The surface this antibody Fv covers is a mostly helical face of 50S ribosomal protein L29 from Eubacteriales. It offers a pair of arginines, a run of glutamates and a small nonpolar patch. All structures and binding effects here are computed predictions, not laboratory measurements.

Target: MNDLTKLSLADLKRRLQTLEEEREELEEEKNYVLRQTGLHISAVKAQKYQSESEALAQSIAEIKAELAKRG

Starting binder: VH: QVQLVQSGAEVKKPGASVKVSCKASGYTFTNYGIHWVRQAPGQGLEWMGRINPKFHASKYAPRLQDRVTMTRDTSTSTVYMELSSLRSEDTAVYYCARIDELDPDDYWGQGTTVTVSS VL: DVVMTQSPLSLPVTLGQPASISCKSSQSLVNSSGGNYLHWFQQRPGQSPRRLIYKASERSSGVPDRFSGSGSGTDFTLKISRVEAEDVGVYYCMQEIQTPWTFGQGTRLEIK

Folding the sequences together gives this model.
């Protein structure tokens, strides 16, 4: 499951599409929470959203790097 | 060994909410998305949505998105599905499932019966 | 939404004989990179569903080779080469090309 070198080109592109959708979903969740709290969010929640966003960006970058290796 | 164990049956009145839990074990919880699928008595399967526990990213079926919320607790490896403003047509068995389009394995919870009656 | 239409909805079969279930989608299930995002599930009586086939033709782990999937685009078929008593249940196709993911109505397989 975790070895990107074993996925086909089609499967890599599918995985990338899914991660891009998840990035959009995370941003929508954050915006919903901000509106419910009057645009105030605790430092703990803010750090959690940033940590999740960074992990997601790294996952996307890993797939893009593997796609680039394939030409 | 991978297991998904769901919370027990619920009986609810119209207008109430229900929150079903799904505890995962036997694998790295954050590596796989969890889907929720329900089945009304004598009926087929309906996809309700999914959550990726790594990023707290979720997507819901448009028909349900005003009433459904999926969350997770990574410290207990548990996902939750909450359905609000219950109606009699929400009477169903609710399944959580680890399904991935690229992985040959799938795993399903045992199902949770939710009965909505006056 | 992508509409999935199964036929037949009821399938009585003699033990040892083949069975075939059709699934048609209202739009193509092939993505731009050529994959078919159509899956087949089995639900035995009183049990949770399990996936038999993913990506139209790939068997999931532990699924016997008497199950096979075929098709592309909008027309898909699940075949059981020799039906056994344990195959009794309801079979669903499901598309995963776009949300919401949608299932066919189900095909109930029974031994006659």

Binder residues carry H: for the heavy chain or L: for the light, and target residues have no prefix. Numbering runs sequentially along each chain. Every variant is built on the incumbent, the best design so far.

## Variant 1: H:Ala57 and H:Ser58

With H:alanine 57 to asparagine and H:serine 58 to tyrosine, predicted binding comes out weaker than for the incumbent. In CDR-H2, H:Ala57 rests against Glu22 and H:Ser58 grazes Glu25. Larger side chains may crowd this spot, but their placement is uncertain. Both swaps are dropped.

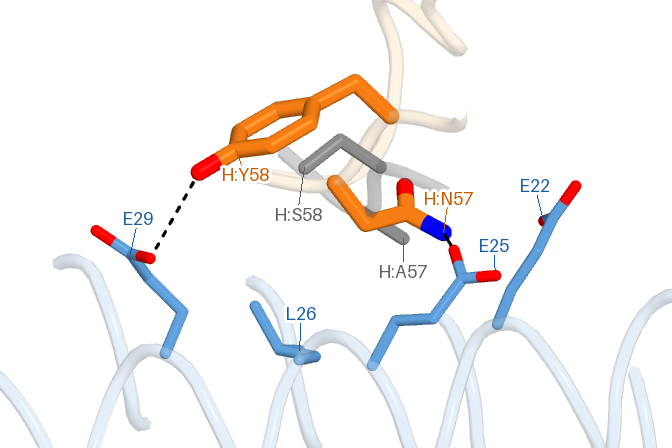
H:Ala57 to asparagine and H:Ser58 to tyrosine near Glu22 and Glu25, with old side chains gray, new ones orange and target residues blue. Each close-up shows one of several predicted models, with close polar atoms joined by dashes; the text counts only contacts that most of the models share.

## Variant 2: H:Phe55

If we introduce H:methionine in a single swap, H:phenylalanine 55 to methionine, we see looser modelled binding. The ring lies against Ala55 and Leu56 in the nonpolar patch. Methionine cannot be placed reliably, but a flexible chain plausibly covers that patch less well. Phenylalanine stays.

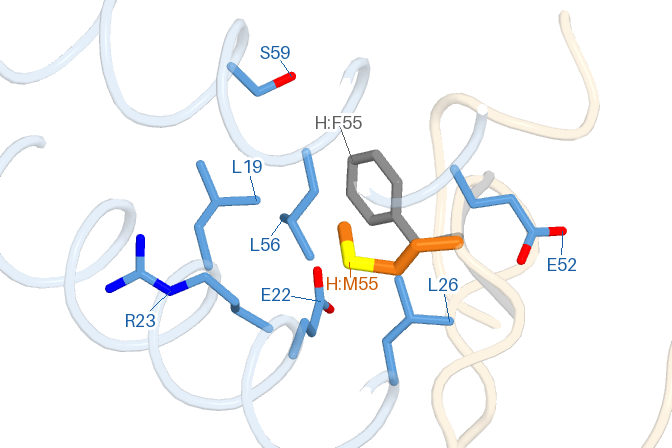
H:Phe55 to methionine, overlaid on the incumbent's pose near Leu19 and Leu56.

## Variant 3: H:Glu101 and H:Leu102

Through H:glutamate 101 to aspartate and H:leucine 102 to isoleucine, CDR-H3 is modified, and predicted affinity holds steady. H:Glu101 forms a salt bridge with Arg14, while H:Leu102 touches Leu7, Asp11 and Arg15. The new contacts are unclear, though preserving charge and nonpolar character may be enough. The incumbent stands.

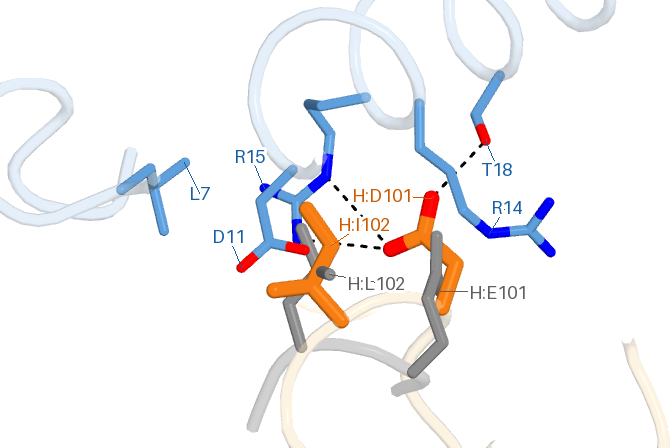
H:Glu101 to aspartate and H:Leu102 to isoleucine beside Arg14 and Arg15.

## Variant 4: H:Leu102 and L:Ser33

With H:leucine 102 to methionine and L:serine 33 to aspartate, computed binding comes out weaker. The swaps alter the residue touching Leu7, Asp11 and Arg15, and a CDR-L1 contact with Ala10. No dependable structure emerges and neither swap can be blamed alone, so the pair is set aside.

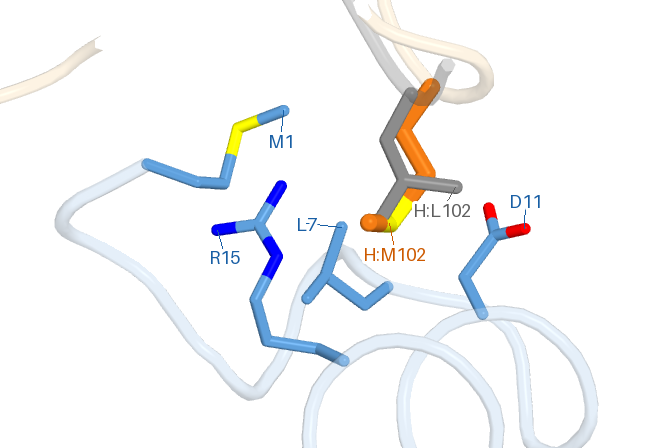
H:Leu102 to methionine near Leu7, Asp11 and Arg15.

## Variant 5: H:His56 and H:Ser58

If we introduce H:histidine 56 to asparagine and H:serine 58 to lysine, we see much tighter predicted binding. The old residues only brush Glu52 and Glu25, respectively. Now H:Asn56 settles against Glu52, and H:Lys58 makes a salt bridge with Glu29. Elsewhere, H:Glu101 gains a hydrogen bond to Thr18.

A long, positive side chain seems well suited to this acidic stretch, although the two swaps share the credit. This variant becomes the incumbent.

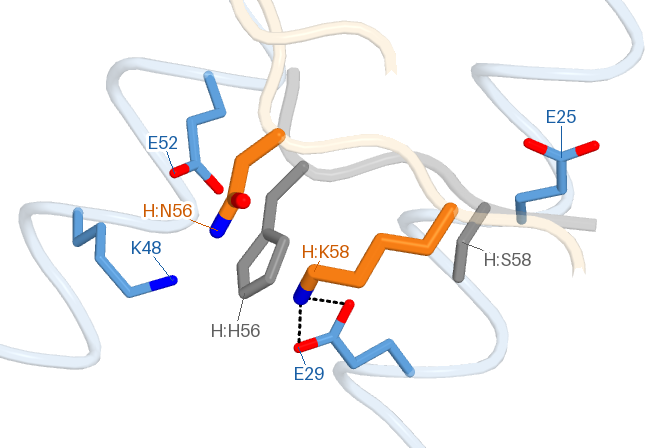
H:His56 to asparagine and H:Ser58 to lysine with Glu25, Glu29 and Glu52.

## Variant 6: H:Arg50 and H:Lys54

The binder takes H:arginine 50 to tyrosine and H:lysine 54 to glutamine, and its expected affinity falls sharply. In the incumbent, H:Arg50 pairs with both Glu22 and Glu25, whereas H:Lys54 hardly reaches Ser59. The new geometry is uncertain, but losing the arginine's charge is a likely cost. Neither swap is kept.

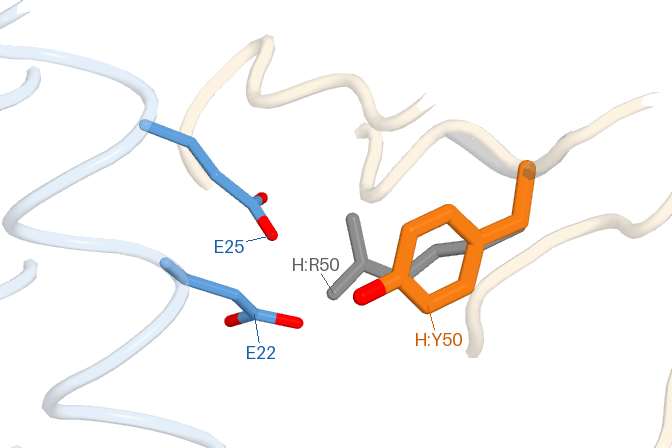
H:Arg50 to tyrosine, overlaid on the incumbent's pose beside Glu22 and Glu25.

## Variant 7: H:Arg50 and L:Ser33

With H:arginine 50 to alanine and L:serine 33 to valine, modelled binding comes out far weaker. Valine changes the residue against Ala10, and alanine cannot bridge to Glu22 or Glu25. There is no trustworthy pose, yet a second large loss involving H:Arg50 suggests its charge matters. The incumbent remains.

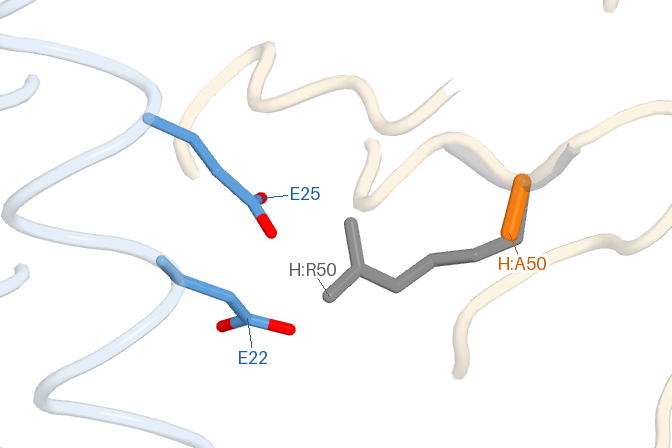
H:Arg50 to alanine, overlaid on the incumbent's pose beside Glu22 and Glu25.

## Variant 8: H:Phe55 and H:Asp100

If we introduce H:phenylalanine 55 to arginine and H:aspartate 100 to methionine, we see much looser predicted binding. One swap puts a charge where the ring meets Leu19, Ala55 and Leu56. The other removes the acid that pairs with Arg15. Either could hurt, and the resulting arrangement is unresolved. Both are discarded.

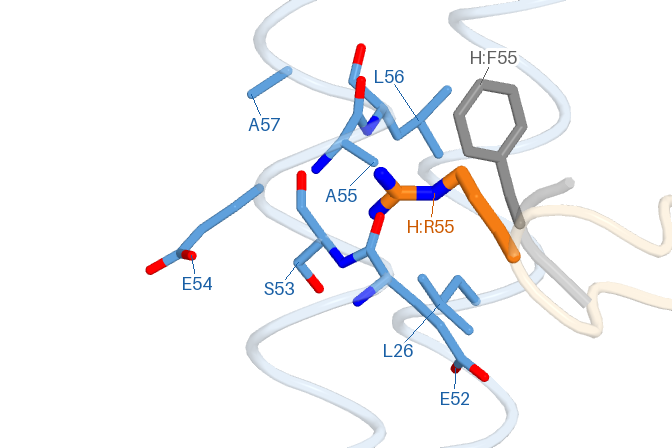
H:Phe55 to arginine, overlaid on the incumbent's pose near Ala55 and Leu56.

## Variant 9: H:Leu102

The binder is modified through H:leucine 102 to arginine, and its computed affinity holds steady. Arginine still touches Leu7 and Arg15, but gives up Asp11 and brings a like charge close to Arg15.

Other contacts shift too. H:Arg50 trades Glu25 for Glu21 and approaches the positive Arg14, while L:Asn31 gains a hydrogen bond to the Ala10 backbone. H:Phe55 loses Leu19, and H:Glu101 loses Thr18. Gains and losses may roughly cancel, and leucine is retained.

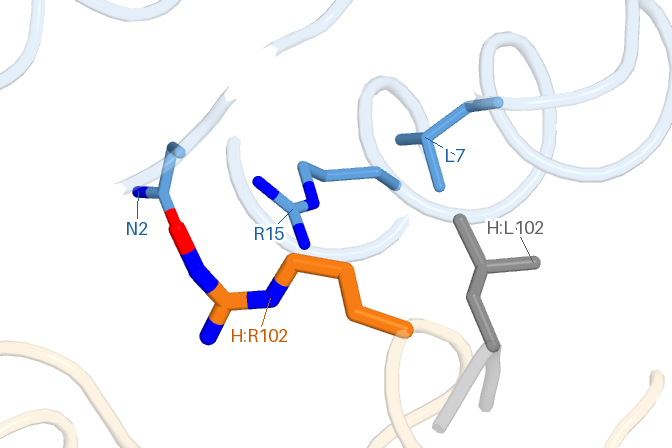
H:Leu102 to arginine near Leu7 and Arg15, with the old binder overlaid on the new pose.

## Variant 10: H:Lys59 and L:Tyr37

With H:lysine 59 to histidine and L:tyrosine 37 to lysine, predicted binding comes out far weaker. H:Lys59 lies along Glu25, and L:Tyr37 against Arg14. The replacements cannot be located with confidence, but taking positive charge away from a glutamate and adding it beside an arginine both look unfavorable. The incumbent holds.

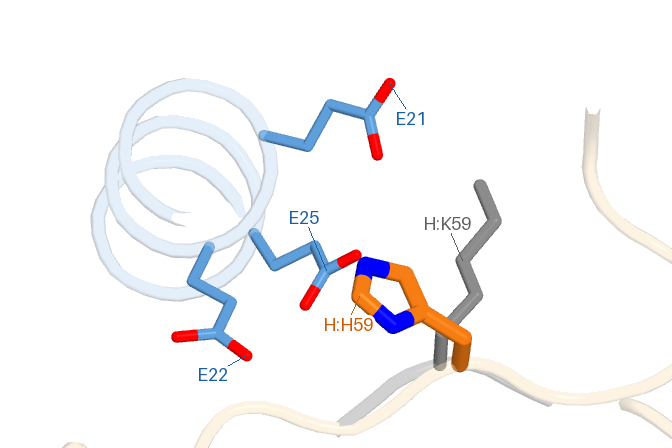
H:Lys59 to histidine, overlaid on the incumbent's pose near Glu21, Glu22 and Glu25.

## Variant 11: L:Glu96

If we introduce L:glutamate 96 to serine, we see tighter modelled binding. This CDR-L3 position keeps its backbone hydrogen bond to Arg14 but loses its salt bridge there. Meanwhile, L:Ser33 picks up Lys13, and H:Glu101 loses its bond to Thr18.

These contacts do not readily explain the gain. Perhaps Arg14, already paired with H:Glu101, benefits too little from a second acid to repay the cost of pulling it out of water. The serine joins the incumbent.

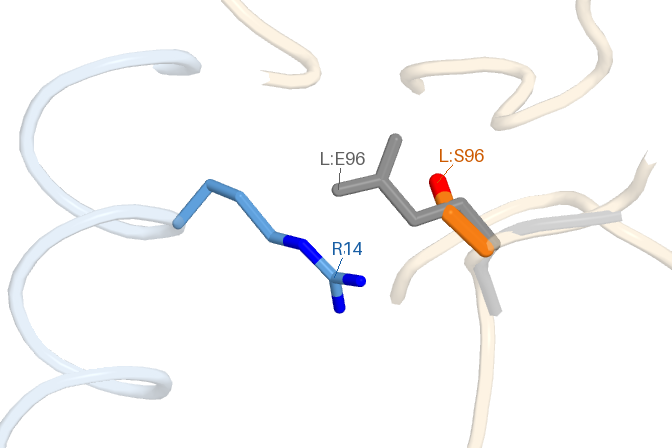
L:Glu96 to serine beside Arg14.

## Variant 12: H:Phe55

The binder takes H:phenylalanine 55 to proline, and its predicted affinity falls steeply. The aromatic ring now spans Leu19, Ala55, Leu56 and Ser59. Proline has less reach and constrains the backbone, so it probably cannot cover the same area, though its position is uncertain. The swap is dropped.

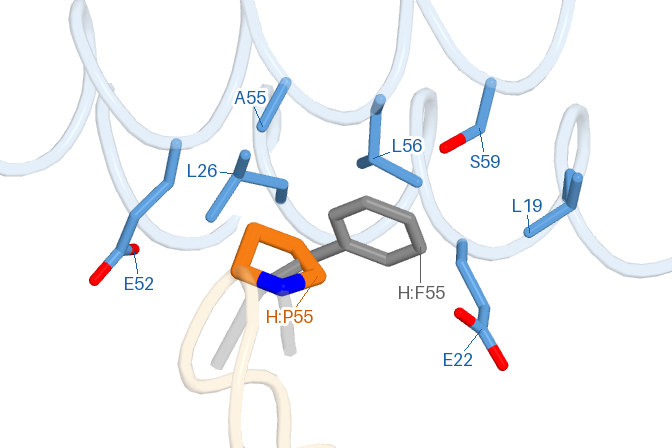
H:Phe55 to proline near Leu19, Ala55, Leu56 and Ser59.

## Variant 13: H:Asp103

With H:aspartate 103 to glutamate, computed binding comes out about equal to the incumbent's. Aspartate has no lasting target contact, while glutamate, one carbon longer, reaches Arg15 for a salt bridge. That may add little because H:Asp100 already pairs with this arginine. Aspartate stays.

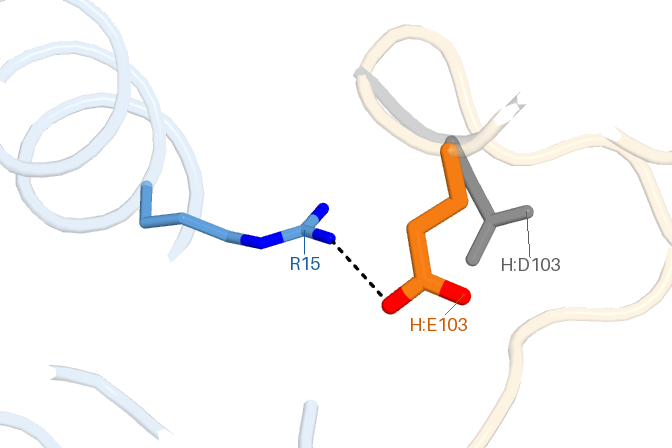
H:Asp103 to glutamate beside Arg15.

## Variant 14: H:Phe55 and L:Ile97

If we introduce H:phenylalanine 55 to proline and L:isoleucine 97 to aspartate, we see looser predicted binding. Proline touches Glu52 and Leu56 but misses Leu19, Ala55 and Ser59. Nearby, H:Asn52 and H:Ala57 stop packing against Glu22, which suggests a wider disturbance of the loop. L:Asp97 only skims Arg14, as isoleucine does, although L:Ser33 gains contact with that arginine. Neither swap carries forward.

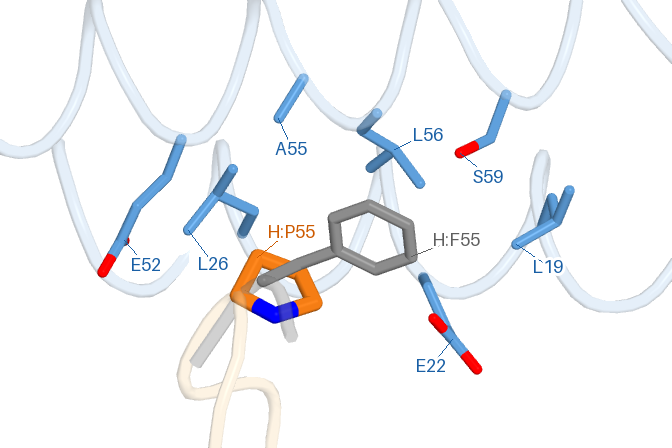
H:Phe55 to proline with Glu22, Glu52 and Leu56.

## Variant 15: H:Glu101 and L:Ile97

The binder is modified through H:glutamate 101 to glutamine and L:isoleucine 97 to tyrosine, and its expected affinity falls. Glutamine still lies against Arg14, but a hydrogen bond replaces the salt bridge. L:Tyr97 adds a backbone hydrogen bond to Arg14, and L:Ser33 loses Lys13. With L:Glu96 already gone, neutral bonds may not make up for Arg14's remaining acidic partner. The incumbent stands.

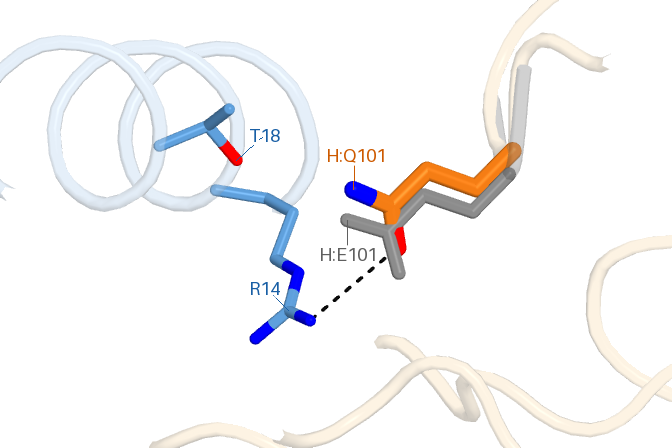
H:Glu101 to glutamine near Arg14 and Thr18.

## Variant 16: H:Gly33 and L:Ser33

With H:glycine 33 to serine and L:serine 33 to aspartate, predicted binding comes out stronger. In CDR-H1, serine lightly touches Glu22, where glycine makes no stable contact. L:Asp33 keeps Ala10 but no longer leans on Lys13, and H:Glu101 loses its packing against Arg14 while keeping the salt bridge.

The contacts alone do not account for the gain. Aspartate may suit the positive neighborhood of Lys13 and Arg14, but it also appears in the losing variant 4, so context may matter. Both swaps are kept.

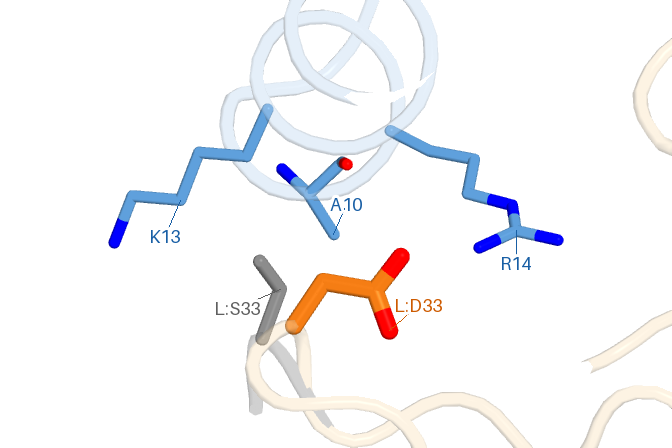
L:Ser33 to aspartate near Ala10, Lys13 and Arg14.

## The resulting design

Variant 16 is the best overall, with predicted binding far stronger than the start's. It carries H:Ser33, H:Asn56, H:Lys58, L:Asp33 and L:Ser96.

Final binder: VH: QVQLVQSGAEVKKPGASVKVSCKASGYTFTNYSIHWVRQAPGQGLEWMGRINPKFNAKKYAPRLQDRVTMTRDTSTSTVYMELSSLRSEDTAVYYCARIDELDPDDYWGQGTTVTVSS VL: DVVMTQSPLSLPVTLGQPASISCKSSQSLVNSDGGNYLHWFQQRPGQSPRRLIYKASERSSGVPDRFSGSGSGTDFTLKISRVEAEDVGVYYCMQSIQTPWTFGQGTRLEIK

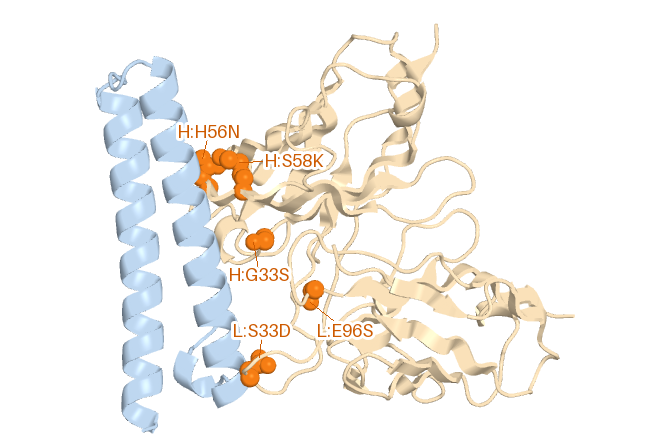
The final complex, with the target pale blue, the binder pale orange and side chains that differ from the start as orange spheres.

## What this target wants

Along the glutamates, the predictions favor long, positive side chains: H:Arg50 and H:Lys59 at Glu25, and H:Lys58 at Glu29. Compact neighbors fill in, with H:Asn52 and H:Ala57 at Glu22 and H:Asn56 at Glu52. Over the nonpolar patch, they favor the broad aromatic ring of H:Phe55.

At the arginines, one acid each appears sufficient: H:Glu101 for Arg14 and H:Asp100 for Arg15. L:Tyr37 and a small, neutral L:Ser96 complete the surroundings of Arg14, while L:Lys55 pairs with Asp11. H:Leu102 and H:Asp103 tolerate some change.

The predictions argue against replacing H:Phe55, removing the charge of H:Arg50, or leaving either target arginine without an acidic partner. They also caution against assuming that an extra salt bridge will help.